The starting design was a 67-residue minibinder that lay against its target, an SRPBCC domain-containing protein from Saprospiraceae, mainly along its second helix.

Target sequence: MEIIKRLSENPILIAVQVFVRSPIENVWEHWTLPEHIMQWNNASPDWHTTSAKNDLKDGGKFNYRMEAKDGSFGFDFSGVYSYVAYEKAINYTMDDGRTCEIDFQSNGEGILITQRFEAEEENTLELQKFGWQAIMDNFKNYSESSQ

Starting design: MKLLRLPFVPVDENTPREKTEKELKEWEDFLPAVRANLESHPNPTKAAKIQYMMVTARVDYLKQQLQ

Modelled complex:
């Protein structure tokens, strides 16, 4: 199969970020385990993730089924991990060929999580940043409230 | 193919309410077109599928800001 869905030869990167006031071991667990992912991986309360599969290792695959709660629509968010460093970094390639790099930085007060992903060309940069940041904000709330 | 270029206004305590109301109206008016595009296309792109989620999320967010 040719990689026809490469969206740009000079990709624009979008960064989204949160600071989570929780220990790295909890943040990592909340970010990576399917039962947690299903609780926070939505951009608004009208959506939910109904299944999550996550083979978290170099070359492993993930698949999150994301659906509107009213049943009107859904889609899969999936990809392949290119690099996983326990409690430090997760890099992956989405099924459309775009990359995302995630780093987890501790400063003793909490964990700064930064995602830098390639923008696609069908949606505006602003809408993409909003959507990814909304999920990050939801993760922060979930992780800080879970214990 | 490209998303309609609607205004995207950062919302904070200094944002005039009328700007938020205008943006919300524009996104709400756009939603039927997003749905129609998905329903009429036999193989919508992943970006088109995600667009629906992101627009609904923006609508929800703006409504929350106006409560």
């Amino acid at each position: 199969m040719e990689i026809i869905k490469r969206l740009s030869e000079n990709p624009i990167l979008i960064a989204v970020q949160v600071f989570v006031r929780s220990p790295i071991e909890n943040v990592w667990e909340h970010w990576t385990l399917p039962e947690h992912i299903m609780q926070w991986n939505n951009a608004s309360p009208d959506w939910h993730t109904t299944s999550a599969k996550n083979d978290l290792k170099d070359g492993g695959k993930f698949n999150y089924r994301m659906e509107a709660k009213d049943g009107s629509f859904g889609f899969d968010f999936s990809g392949v991990y290119s690099y996983v460093a326990y409690e430090k970094a997760i890099n992956y390639t989405m099924d459309d060929g775009r990359t995302c790099e995630i780093d987890f930085q501790s400063n003793g007060e909490g964990i700064l999580i930064t995602q830098r992903f390639e923008a696609e060309e069908e949606n505006t940069l602003e809408l993409q940043k909003f959507g990814w940041q909304a999920i990050m904000d939801n993760f922060k709330n979930y992780s800080e409230s879970s214990q | 193919m490209k998303l309609l270029r609607l205004p995207f206004v950062p919302v904070d305590e200094n944002t005039p309410r009328e700007k938020t109301e205008k943006e919300l109206k524009e996104w709400e008016d756009f939603l039927p077109a997003v749905r129609a595009n998905l329903e009429s296309h036999p193989n919508p792109t992943k970006a088109a599928k995600i667009q629906y989620m992101m627009v609904t999320a923006r609508v929800d967010y703006l409504k929350q800001q106006l409560q």

All structures and outcomes described here were computed, and no affinity was measured. On the binder's second helix, Lys49, Ile50, Tyr52 and Met53 covered a hydrophobic patch formed by the target's Trp47, Met66, Phe73 and Phe75. The binder's Met54, Arg58 and Tyr61 faced a target helix bearing Leu127, Phe130 and Gly131, while its Lys46 formed a salt bridge with the target's Asp95. Each candidate was made from, and compared with, the best design so far, termed the reference.

The first candidate, T56S, altered a second-helix threonine that hydrogen-bonded to the target's Trp47. With this mutation, predicted affinity slipped. The serine lost the bond and only grazed the target's Ser44. Threonine's methyl group may have helped hold the hydroxyl in position.

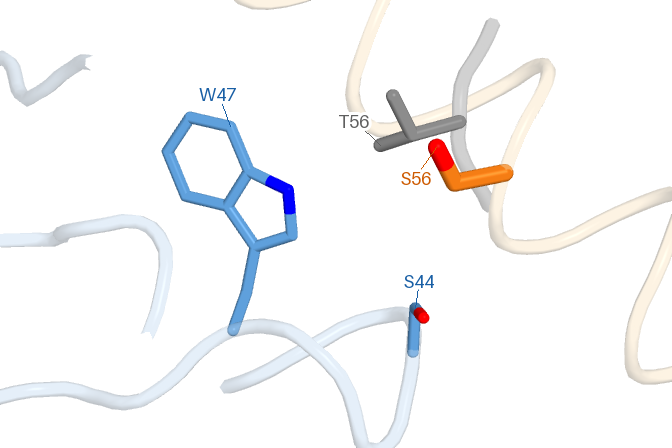
T56S near the target's Ser44 and Trp47, with the old side chain in gray, the new one in orange and target residues in blue. In every panel, a dashed line is a polar contact in that particular model; a bond that most other predictions lack is treated as absent in the text.

Y61F removed the hydroxyl from a tyrosine that rested on the target's Phe130. The modelled interaction benefited, and the candidate became the reference. Phenylalanine kept the same contact, suggesting that the ring did the useful work and that the hydroxyl, which is costly to shield from water, was unnecessary.

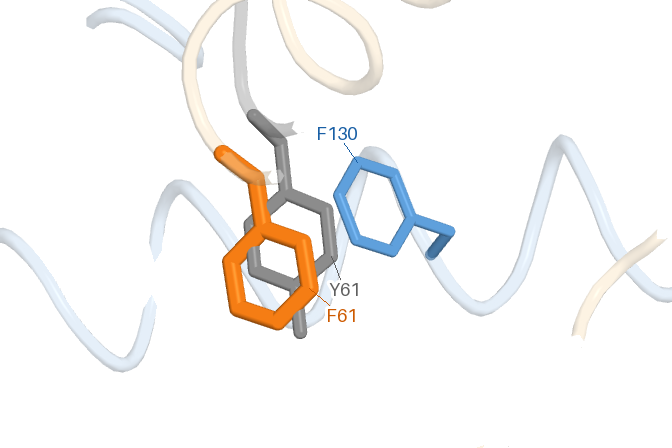
Y61F beside the target's Phe130.

M53S shortened a methionine lying among the target's Ala43, Trp47, Met66 and Phe75. Of the two designs, the reference was by far the better predicted binder. The candidate could not be placed on the target with confidence. A small polar residue presumably left the centre of the hydrophobic patch unfilled.

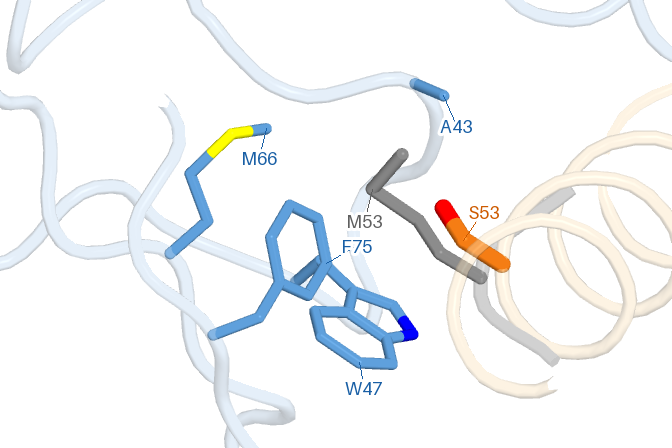
M53S, overlaid on the earlier design's pose, with the target's Ala43, Trp47, Met66 and Phe75.

K49R replaced a lysine that lay against the target's Phe75 and hydrogen-bonded to the backbone of Gly74. Predicted binding worsened. Arginine made both of the same contacts and kept the positive charge, so the contacts did not explain the decline.

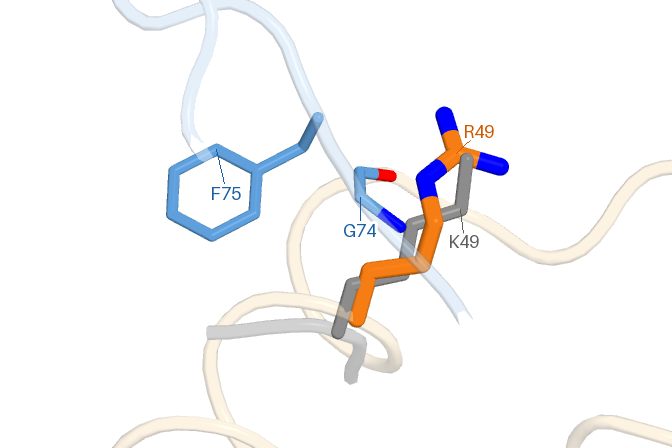
K49R with the target's Gly74 and Phe75.

T56E changed the binder's Thr56, which in the current reference hydrogen-bonded to the target's Ser44 and Trp47. Computed affinity fell sharply. Glutamate still bonded to Trp47, but it brought a negative charge close to the target's Asp46, and repulsion was the likely cost. The binder's Tyr52 also lost contact with Trp47.

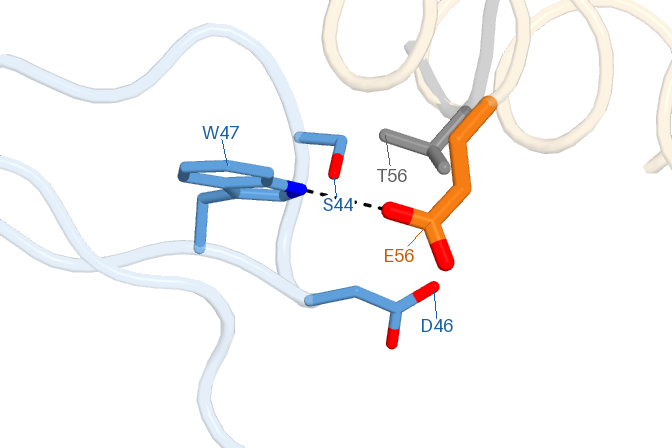
T56E among the target's Ser44, Asp46 and Trp47.

Q51N shortened a second-helix glutamine that touched and hydrogen-bonded to the target's Asn123. The predicted interaction suffered. Asparagine retained both contacts, but the binder's Thr45 lost its hold on the target's Glu122. The shorter side chain may have shifted the fit against this loop.

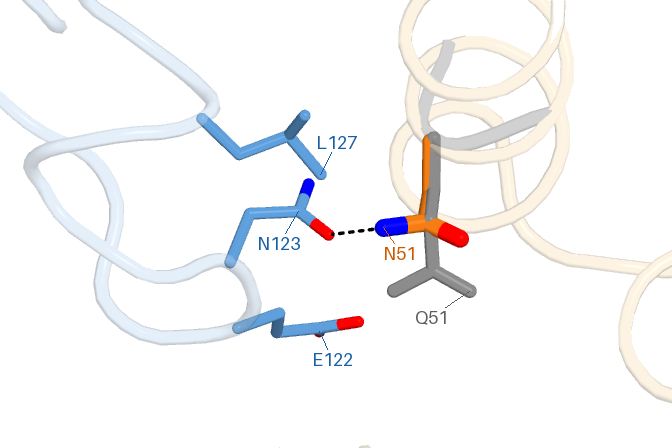
Q51N near the target's Glu122, Asn123 and Leu127.

R58F exchanged an arginine that leaned on the target's Phe130 for an aromatic residue. Between reference and candidate, the candidate was predicted to bind far better, and it became the new reference. Phe58 also met Phe130, and a neutral ring probably suited that nonpolar surface better than a charged group. Elsewhere, the binder's Arg5 gained a hydrogen bond to the backbone of the target's Glu122, while its Thr45 and Gln51 lost theirs to Glu122 and Asn123, respectively.

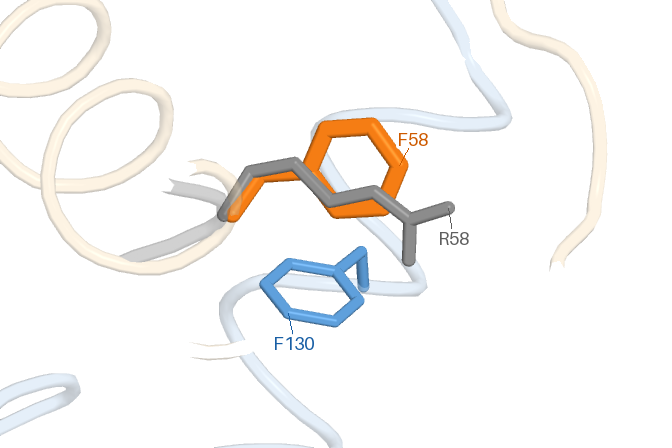
R58F against the target's Phe130.

A57S added a hydroxyl to an alanine that touched the target's Ala43. Modelled binding held about level, and the reference was retained. Serine kept the contact, apparently being small enough to occupy the same space.

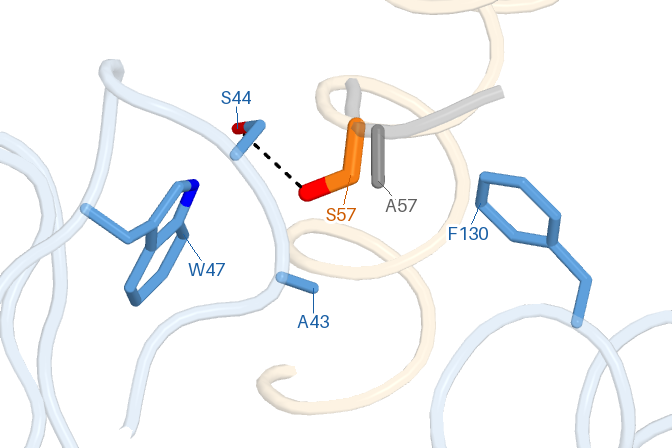
A57S with the target's Ala43, Ser44, Trp47 and Phe130.

The next candidate combined R5V and L38N. Arg5, in the binder's N-terminal loop, bonded to the backbone of the target's Glu122, and Leu38, in its first helix, contacted the target's Phe73. Predicted affinity declined. Valine lost the bond and merely brushed the target's Thr124, while asparagine set a polar amide against Phe73. Either change could have been responsible.

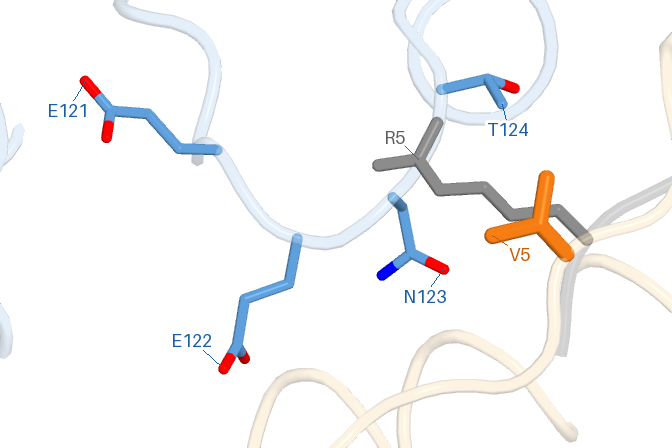
R5V beside the target's Glu121, Glu122, Asn123 and Thr124.

A57F and F61D together altered the binder residues facing the target's Ala43 and Phe130, respectively. The computed interaction suffered severely. Phe57 reached the target's Asn42, Ala43, Ser44, Trp47 and Ile135, and Asp61 remained against Phe130. The large ring may have crowded a site suited to small residues, and a carboxylate was probably a poor partner for Phe130, but the two effects could not be separated.

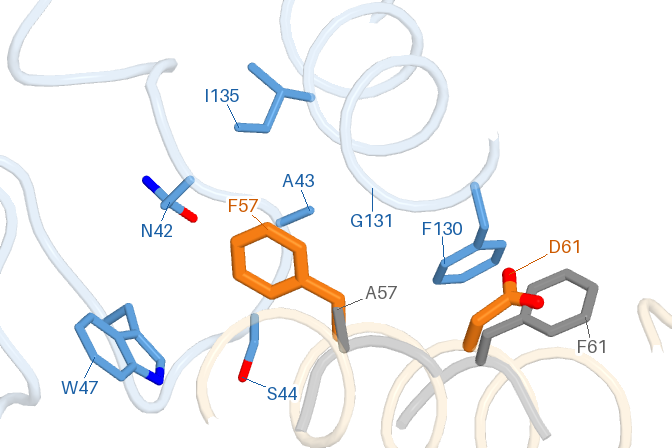
A57F and F61D with the target's Asn42, Ala43, Ser44, Trp47, Phe130, Gly131 and Ile135.

I50V trimmed a second-helix isoleucine that sat on the target's Phe75. Neither design was clearly the better predicted binder, so the reference stayed. Valine still reached Phe75, which suggested that the extra carbon contributed little.

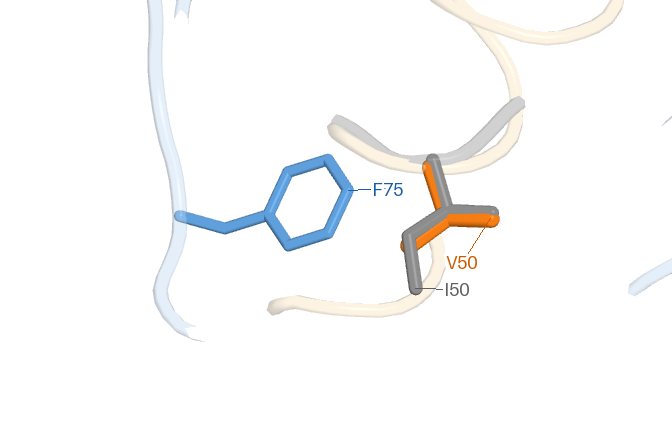
I50V beside the target's Phe75.

L3F and A47L enlarged two binder residues that touched the target's Glu122; Ala47 also hydrogen-bonded through its backbone to the target's Asn123. Predicted binding was essentially unchanged, and neither mutation was kept. Phe3 extended to Asn123, and Leu47 reached the target's Glu120 but lost the backbone bond. Added hydrophobic bulk seemed to offer little along this polar, acidic loop.

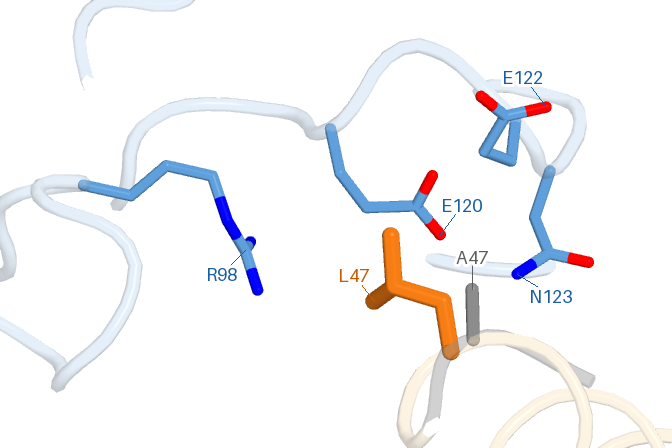
A47L near the target's Arg98, Glu120, Glu122 and Asn123.

M54F and D60Y introduced two rings into the second helix. Met54 lay against the target's Asn123, Leu127, Gln128 and Gly131, whereas Asp60 only skimmed its Ser44 and Pro45. Computed affinity climbed, and both mutations entered the reference. Phe54 gave up Asn123 but reached the target's Trp132, plausibly using the room left by Gly131's lack of a side chain. Tyr60 settled on Ser44 and Pro45, and its introduction removed a negative charge that had been near the target's Asp46 in the starting design. Neither mutation was tested alone, so the gain belonged to the pair.

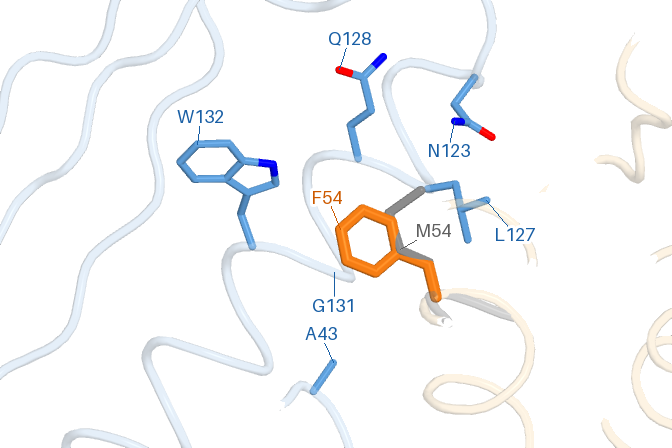
M54F with the target's Ala43, Asn123, Leu127, Gln128, Gly131 and Trp132.

K49D reversed the charge of the binder lysine that contacted the target's Phe75 and the backbone of Gly74. The modelled interaction suffered. Aspartate touched Phe73 and Phe75 but lost the hydrogen bond, which a carboxylate cannot donate. That loss may have contributed, although arginine had kept the bond and also fallen short, implying a more specific preference for lysine.

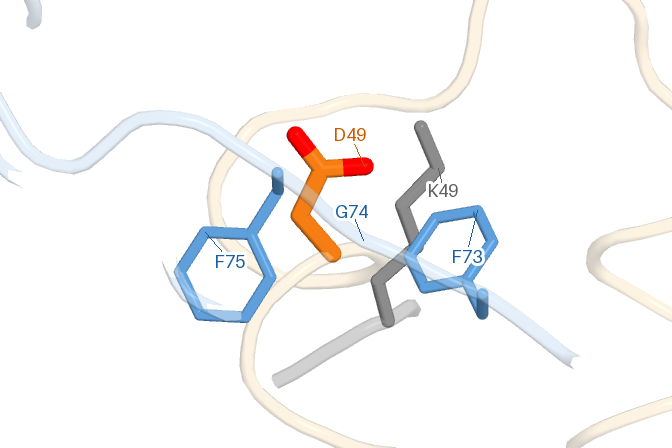
K49D beside the target's Phe73, Gly74 and Phe75.

E39H and F54W were made together. Glu39, in the binder's first helix, touched the target's Phe73, and Phe54 met its Leu127, Gln128, Gly131 and Trp132. Of the two designs, the reference was the better predicted binder. His39 scarcely reached Phe73, while Trp54 left Gln128 and spread to the target's Ala43 and Ile135. A salt bridge between the binder's Arg35 and the target's Asp70 also disappeared. Tryptophan may have been too large, though the histidine could equally have been the cause.

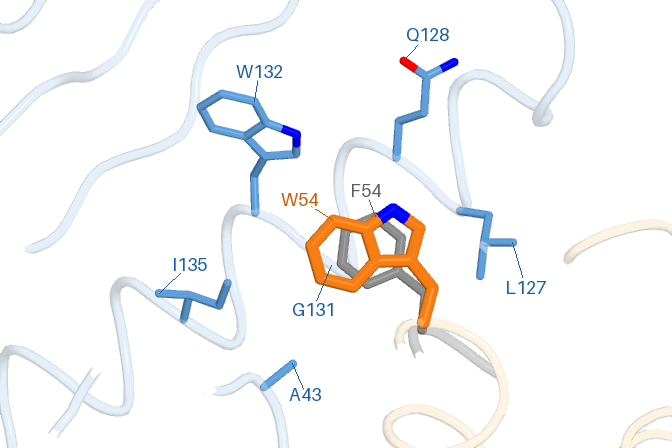
F54W with the target's Ala43, Leu127, Gln128, Gly131, Trp132 and Ile135.

I50R and M53F changed two binder residues that touched the target's Phe75, with Met53 also contacting Trp47 and Met66. Predicted binding held, and the reference was unchanged. Arg50 stayed on Phe75 and formed a salt bridge with the target's Glu120, but it also approached the like-charged Arg98. Phe53 kept the methionine's partners and added the target's Asn42, Ala43 and Ile135. The patch appeared to accept another large hydrophobic residue, although a gain from one mutation could have masked a loss from the other.

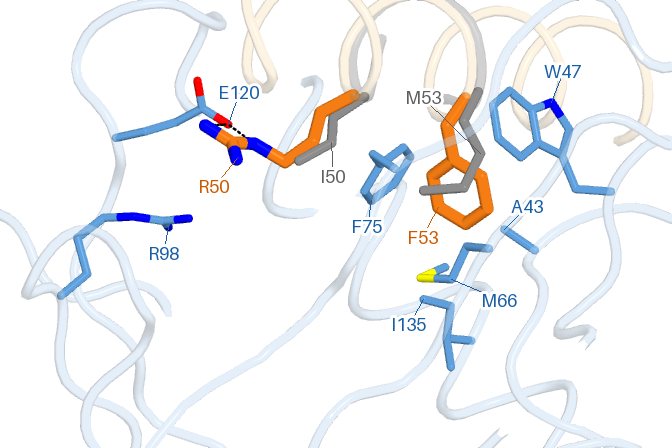
M53F and I50R among the target's Ala43, Trp47, Met66, Phe75, Arg98, Glu120 and Ile135.

R35H replaced the first-helix arginine that paired with the target's Asp70. Computed affinity was roughly preserved, and the mutation was not adopted. Histidine gave up the salt bridge and rested on the target's Phe73. Either the bridge was worth little, as is common for exposed ion pairs, or the new contact compensated.

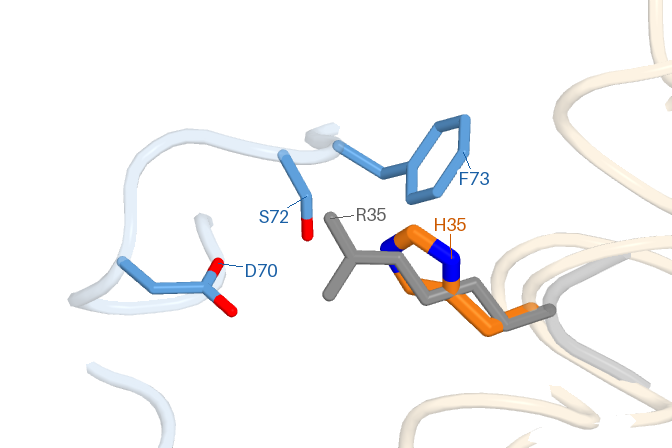
R35H near the target's Asp70, Ser72 and Phe73.

L38I swapped the binder leucine on the target's Phe73 for its isomer. The predicted interaction was largely unaffected, and leucine was retained. Isoleucine kept the contact, and the binder's Arg35 and Lys49 now touched Phe73 as well. The site seemed indifferent to how the hydrophobic side chain branched.

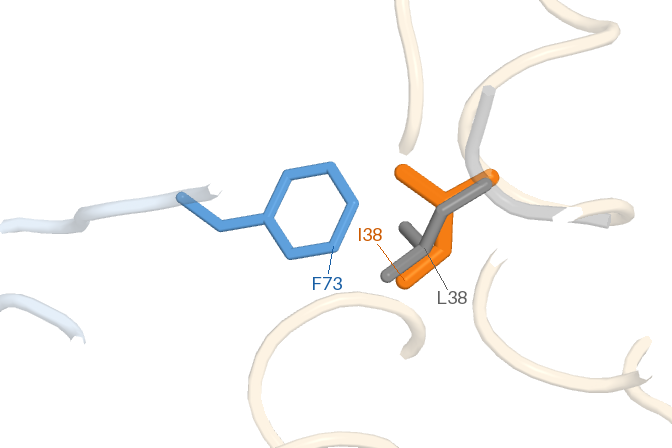
L38I against the target's Phe73.

The best design overall carried M54F, R58F, D60Y and Y61F, all in the second helix. It had a confidently modelled interface and was predicted to bind far better than the starting design.

Final design: MKLLRLPFVPVDENTPREKTEKELKEWEDFLPAVRANLESHPNPTKAAKIQYMFVTAFVYFLKQQLQ

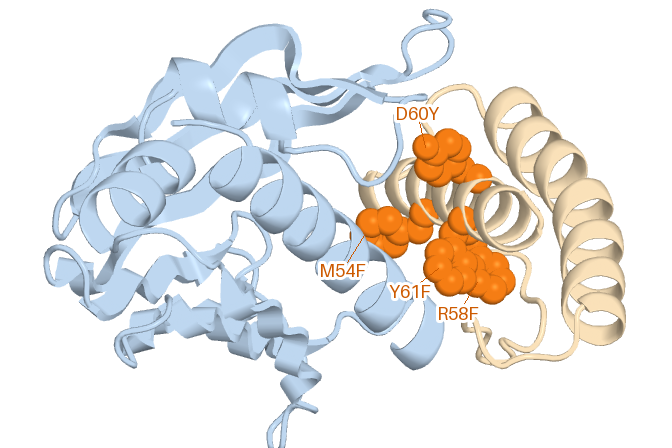
The final complex, with the target in pale blue, the binder in pale orange and the side chains that differ from the start as orange spheres.

Taken together, the predictions favored a binder helix that covered two nonpolar regions of the target. The patch around Trp47, Met66 and Phe75 called for a large hydrophobic residue at binder position 53, flanked by Tyr52 and a more tolerant position 50. The target's Phe130 was best served by phenylalanines at binder positions 58 and 61, each supported by a single mutation. Phenylalanine at 54, over the target's Gly131, and tyrosine at 60, over its Pro45, were favored as a pair. Among the residues tried, lysine was preferred at binder position 49, glutamine at 51 and threonine at 56, while alanine or serine suited 57 and leucine or isoleucine suited 38.

The predictions argued most strongly against a small polar residue at 53, a negative charge at 56 beside the target's Asp46, and the combination of a bulky 57 with an acidic 61. Extra bulk along the target's Glu122 loop brought no predicted gain, and the salt bridge to its Asp70 appeared replaceable.